# Substitutions in a minibinder against a Burkholderia TonB domain protein

The target was a TonB C-terminal domain-containing protein from Burkholderia.

Target sequence: MLIRTSYLYPAVSAVLLSGCAMLSSSQESKLTCHIPRAVYPDSAKPLTRPITVLVRALMTTSGEAQNVTVTTSSRNAAADRAAVDAMTHATCAQTGATANPFLLTQPFVFEPRRGE

Starting binder sequence: QDIYPVTLDQSHLAPPGASARARRRAARRFLRRQLRRVRRRKRRLGGRDREKIMEPFFALFAYAASLRGRGDDADADRLERRVARELRRAERDD

All structures and outcomes described here were predicted by computation, and none was measured experimentally.

## Variant 1: F58S

In the binder's second helix, F58 rested against target P107. F58S appeared to have no effect on predicted binding, so the starting design remained the current lead. Serine formed a hydrogen bond with target Q106, which may have offset the lost packing.

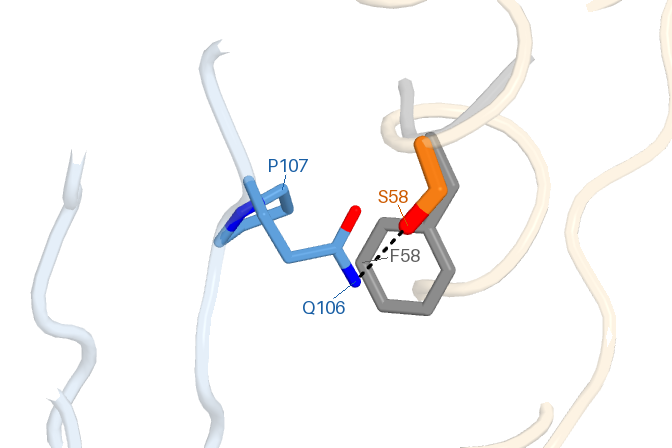
F58S beside target Q106 and P107, with the old side chain in gray, the new one in orange and target residues in blue. These views use one predicted model apiece and draw its polar contacts as dashes; the text counts only contacts that most of the models share.

## Variant 2: R50A and E51D

In the same helix, R50 lay against target P50, V109 and E111, while E51 packed against target R37 and formed a salt bridge with it. With R50A and E51D, the binder was expected to bind less avidly than the current lead. Alanine touched only E111, and aspartate kept the salt bridge without the packing. Either shortened side chain could have been responsible.

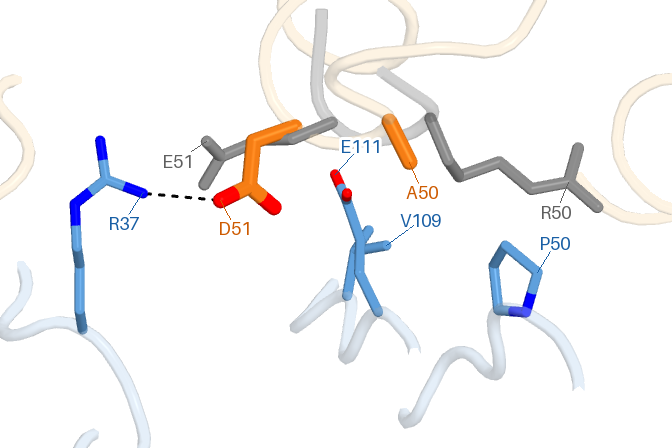
R50A and E51D with target R37, P50, V109 and E111.

## Variant 3: I3V and E80Q

On the binder's strand, I3 touched target H34 and P36. In its third helix, E80 made a salt bridge with target R56 and a hydrogen bond with target T105. With I3V and E80Q, the binder ranked far below the current lead in predicted binding. Valine kept both contacts and added target I35, whereas glutamine held only T105. The missing salt bridge was the likelier cause, although neither substitution was tested alone.

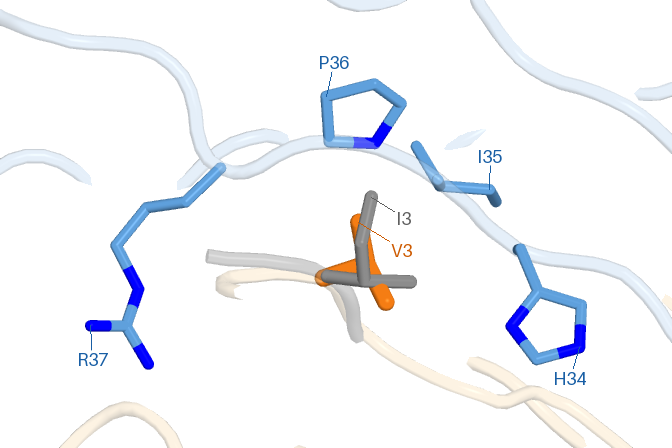
I3V with target H34, I35, P36 and R37.

## Variant 4: P5D and F61E

Binder P5, on the strand, grazed target C33 and H34, while F61 in the second helix sat against target L54, T105 and P107. Predicted engagement faded sharply with P5D and F61E. The binder could not be placed reliably, so its new contacts were unknown. Putting a charge against the largely nonpolar patch beneath F61 was plausibly costly, but P5D may also have contributed.

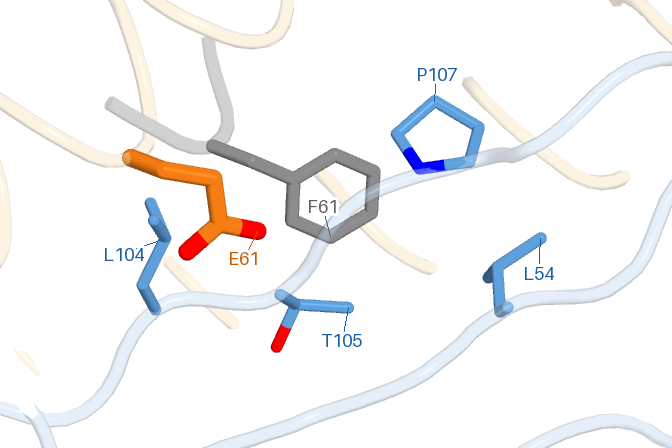
F61E with target L54, L104, T105 and P107.

## Variant 5: F30M and E51Q

F30, in the binder's first helix, had no stable target contact, while binder E51 paired with target R37. The predicted outcome of F30M with E51Q was a large loss of affinity. Glutamine gave up R37 for a backbone hydrogen bond to target E111, and binder I3 and M54 lost their packing on target P36 and V109, respectively. Removing the charge opposite R37 offered the simplest explanation, though F30M could have disturbed the fold.

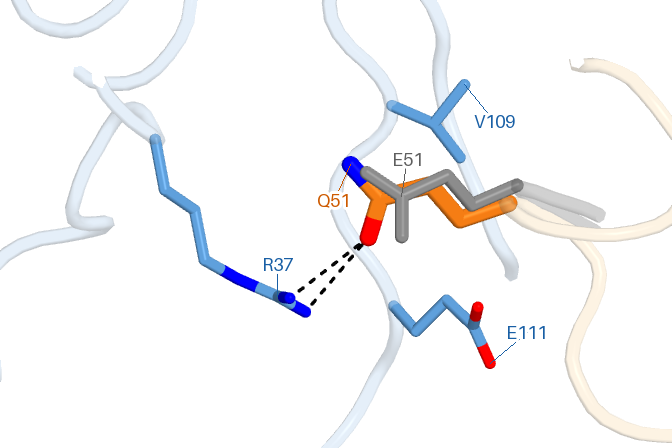
E51Q with target R37, V109 and E111.

## Variant 6: D9M and S66D

D9 on the binder's strand brushed target S29, and S66 in its second helix brushed target L31. The computed consequence of D9M and S66D for complex formation was a large loss. Neither new residue held a contact. Binder I3 lost target P36, while binder R50 left target P50 and exchanged its backbone hydrogen bond to target E111 for a salt bridge. These distant shifts did not clearly explain so large an effect.

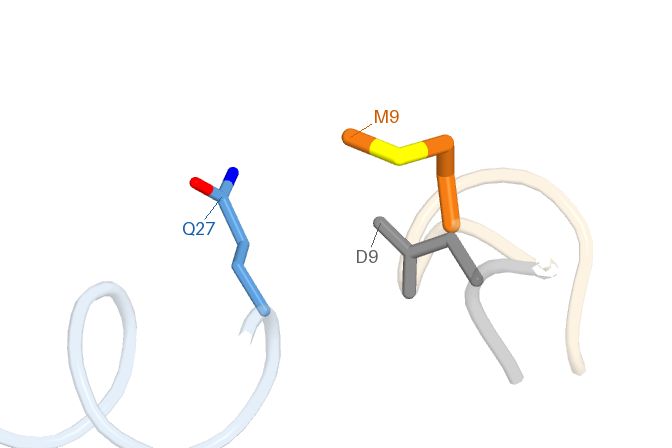
D9M near target Q27, with the old binder laid onto the new pose.

## Variant 7: E80S

Binder E80, the partner of target R56 and T105, was next changed alone. E80S appeared to impair predicted binding severely. Serine reached neither partner, and binder I3 again lost target P36. Together with variant 3, this suggested that position 80 needed a negative charge within reach of R56.

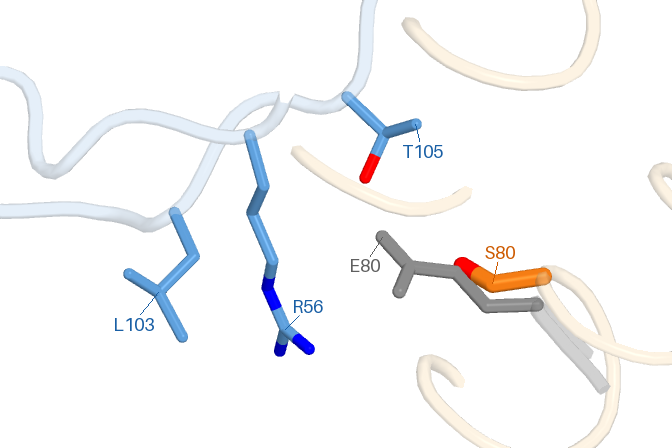
E80S with target R56, L103 and T105.

## Variant 8: H12P

H12 lay in the loop after the binder's strand, without a lasting target contact. The H12P binder was expected to bind about as avidly as the current lead, which was retained. Proline made no steady contact either. Binder L8 gained packing on target L31 and F102, and binder D9 on target K30, while binder I3 lost target P36, apparently for no net benefit.

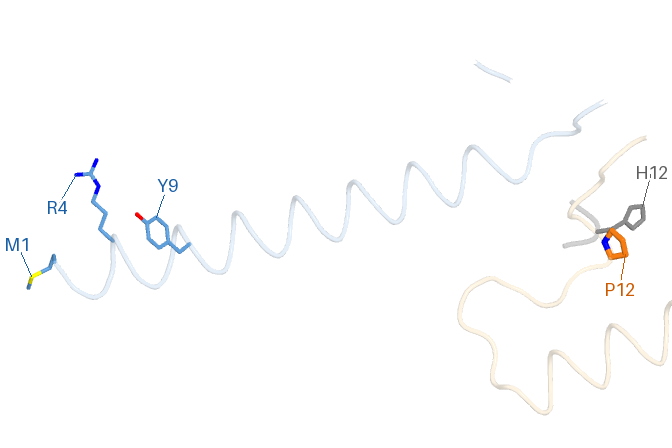
H12P with target M1, R4 and Y9.

## Variant 9: I3Y

Near the start of the binder's strand, I3 lay against target H34 and P36. With I3Y, the binder ranked above the current lead in predicted binding and replaced it. Tyrosine kept the same partners, and binder F58 gained packing on target Q106. A broad aromatic ring probably covered the histidine and proline rings better than a branched aliphatic side chain did.

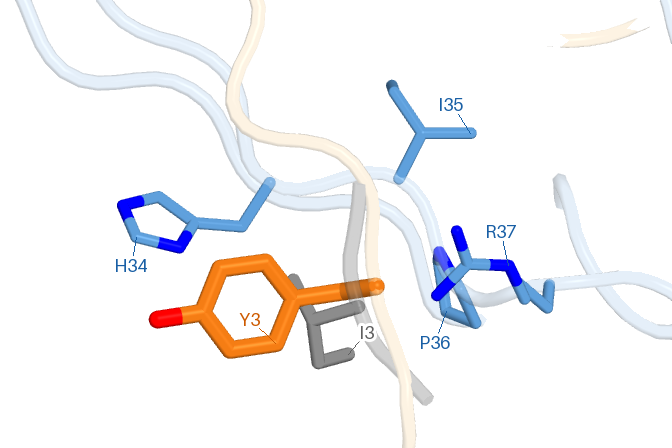
I3Y with target H34, I35, P36 and R37.

## Variant 10: F58S and E91M

Binder F58 now touched target Q106 and P107, and E91 in the third helix made a hydrogen bond with target T52. Predicted engagement intensified with F58S and E91M, and both were carried forward. Serine bonded to Q106, while methionine only skimmed T52. Binder M54 gained packing on P107, and binder Y4 lost its packing on target R37. The earlier neutrality of F58S pointed toward E91M or the combination, but the contacts gave no clear reason for the gain.

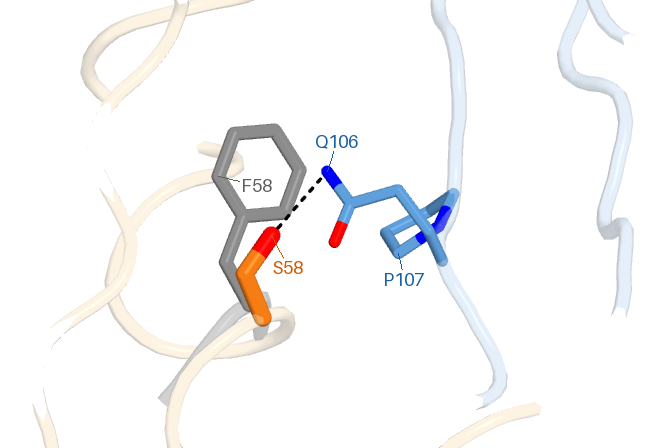
F58S with target Q106 and P107.

## Variant 11: T7G and E80Y

T7 on the binder's strand leaned on target K30, and binder E80 paired with target R56. The prediction for T7G with E80Y was a large loss of affinity. Glycine only grazed target L31 and T32, and tyrosine lay against target T105 without replacing the salt bridge. This fitted a need for an acid at position 80, although flexible glycine may also have loosened the strand.

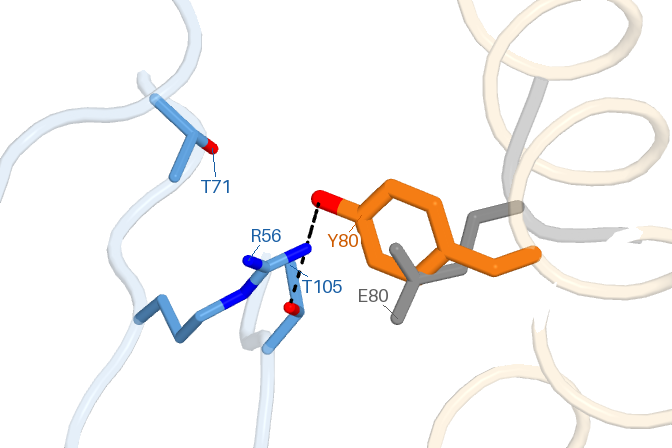
E80Y with target R56, T71 and T105.

## Variant 12: D94A

D94, the binder's last residue, had no stable target contact. D94A made no appreciable difference to computed complex formation and was not kept. Binder R50 gained a salt bridge with target E111, but alanine itself stayed clear of the interface, which probably explained the tolerance.

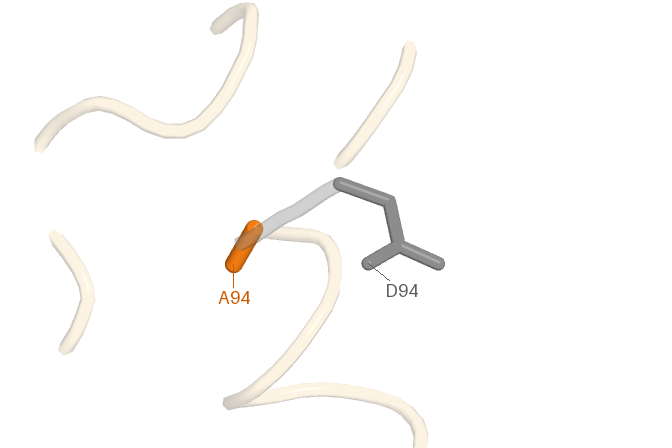
D94A, with the old binder laid onto the new pose and no target residue close enough to draw.

## Variant 13: P5Y

On the binder's strand, P5 made only glancing contact with target C33. P5Y appeared to leave predicted binding unchanged, and the current lead stood. Tyrosine packed against target T32 and H34, so additional contact evidently did not guarantee a better design.

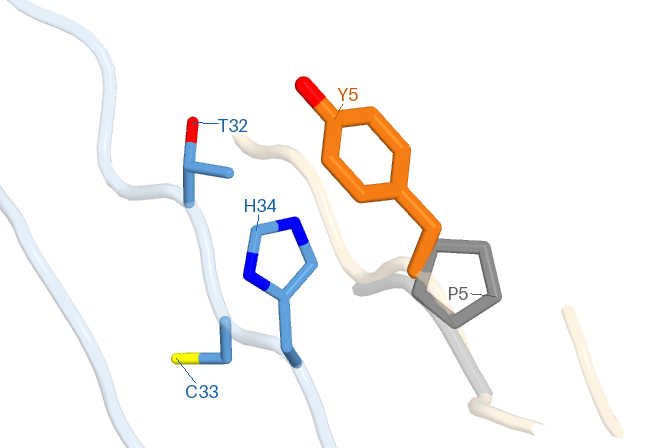
P5Y with target T32, C33 and H34.

## Variant 14: L8G and E51K

L8 on the binder's strand shared a backbone hydrogen bond with target L31, and binder E51 paired with target R37. With L8G and E51K, the binder was expected to bind far less avidly than the current lead. Glycine lost the backbone bond, neighboring T7 lost target K30, and lysine placed a positive charge beside R37. Both a frayed strand and charge repulsion were plausible causes.

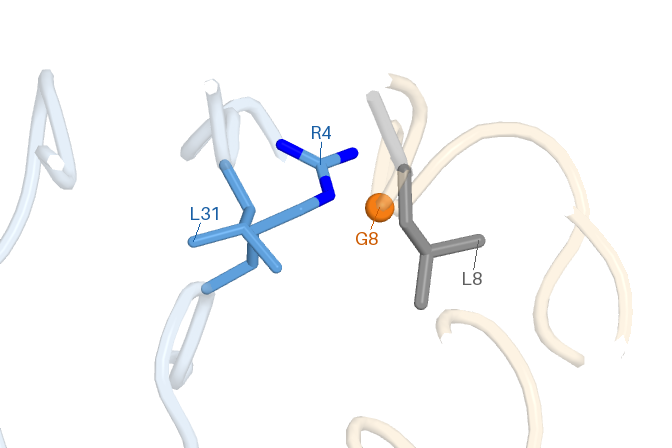
L8G with target R4 and L31.

## Variant 15: D2Y and L8F

Just before the binder's strand, D2 held target R37 through a backbone hydrogen bond, packing and a salt bridge, while binder L8 bonded to target L31. With D2Y and L8F, the binder ranked far below the current lead in predicted binding. Tyrosine retained only the packing, phenylalanine preserved its backbone bond, and binder A65 lost target L104. The lost polar contacts with R37 probably mattered, though the bulk of L8F could not be excluded.

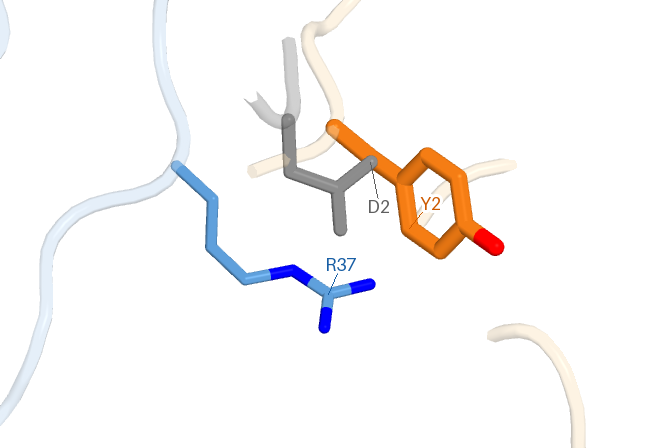
D2Y with target R37.

## Variant 16: Y3E and L8F

Binder Y3 covered target H34 and P36, and binder L8 paired with the backbone of target L31. Predicted engagement faded with Y3E and L8F. Glutamate touched H34 and formed a hydrogen bond with it but left P36, while phenylalanine again kept the backbone bond. This was consistent with a preference for a ring at position 3, but L8F remained a possible cause.

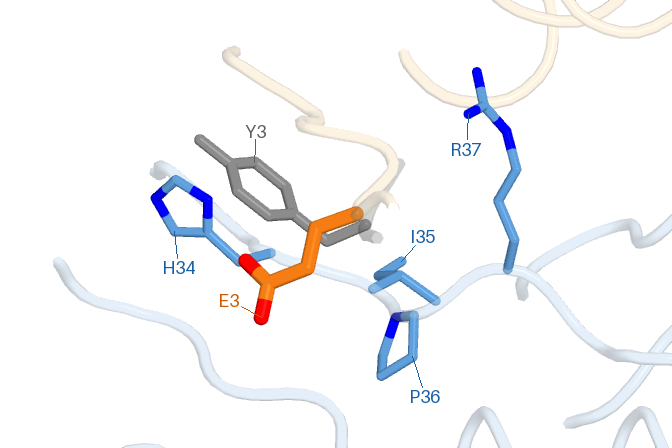
Y3E with target H34, I35, P36 and R37.

## Variant 17: F61S

The ring of binder F61 sat on target L54, T105 and P107. The predicted outcome of F61S alone was a large loss of affinity. Serine formed a hydrogen bond with the T105 backbone but lost the packing. As variant 4 had suggested, this patch seemed to require a large nonpolar side chain, in contrast to position 58, where the same substitution was tolerated.

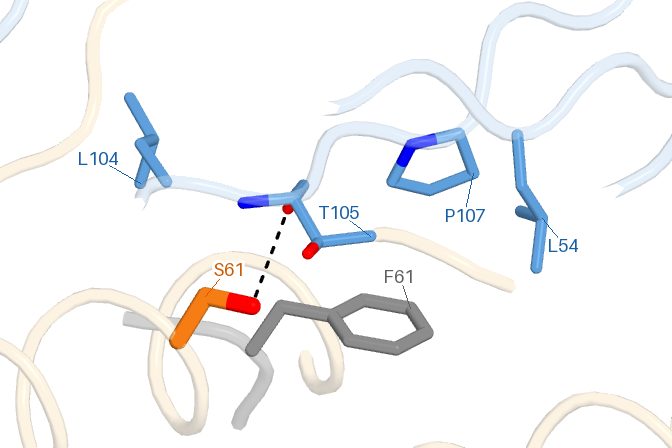
F61S with target L54, L104, T105 and P107.

## Variant 18: D2E and R68A

Binder D2 paired with target R37, while R68 in the second helix lay near the like charge of target R56. D2E with R68A made little difference to computed complex formation, and neither was kept. Glutamate preserved the backbone bond and salt bridge, suggesting that either acid could serve. Alanine made no steady contact, and removing the possible repulsion brought no evident benefit.

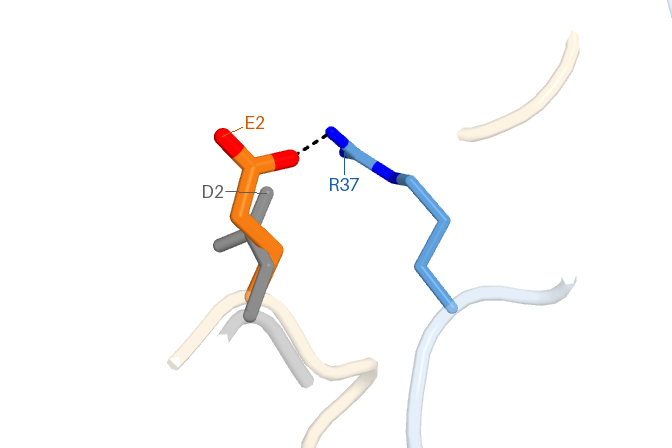
D2E with target R37.

## Variant 19: R50W and R68H

Binder R50 lay across target P50, V109 and E111, and binder R68 remained near target R56. R50W with R68H appeared to improve predicted binding, and this variant became the current lead. Tryptophan kept the same packing partners and the backbone hydrogen bond to E111. Histidine settled against target L103, and binder G69 and Q10 gained hydrogen bonds to target N100 and S29, respectively. Better nonpolar coverage by tryptophan, or histidine's packing without repulsion, could have supplied the gain.

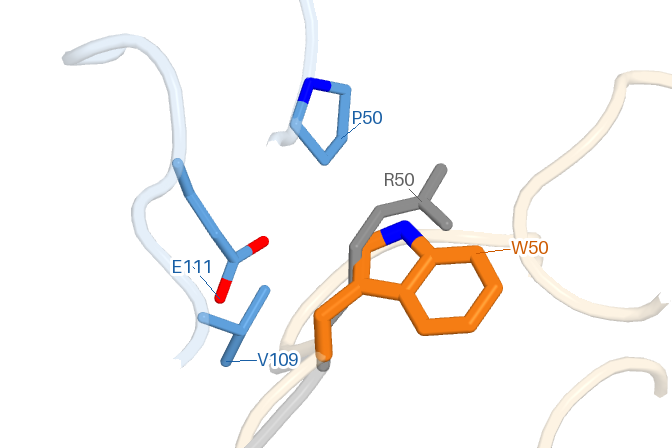
R50W with target P50, V109 and E111.

## The final design and the target's preferences

Variant 19 was the best design overall. It carried I3Y, R50W, F58S, R68H and E91M, had a confidently modelled interface, and was predicted to bind far better than the starting binder.

Final binder sequence: QDYYPVTLDQSHLAPPGASARARRRAARRFLRRQLRRVRRRKRRLGGRDWEKIMEPFSALFAYAASLHGRGDDADADRLERRVARELRRAMRDD

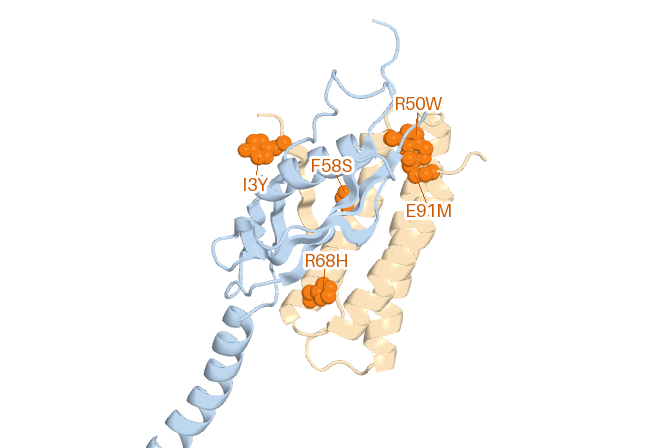
The final complex, with the target in pale blue, the binder in pale orange and side chains that differ from the start as orange spheres.

The predictions favored a binder whose residues 2, 4, 6, 8 and 10 paired, backbone to backbone, with target R37, I35, C33, L31 and S29. Along this stretch they preferred tyrosine at binder position 3, beside target H34.

They also favored acids facing the target's arginines: binder E80 opposite R56, and binder positions 2 and 51 opposite R37. The evidence was firmest for E80, the only one changed alone. A large nonpolar side chain was favored at binder position 61, over target L54, T105 and P107. Binder W50 with H68, and S58 with M91, were supported as gains only in pairs.

The predictions argued against removing those acids or making position 61 small or charged. Less directly, they disfavored glycine in the binder's strand, phenylalanine at position 8, shorter side chains at positions 50 and 51, and D9M combined with S66D.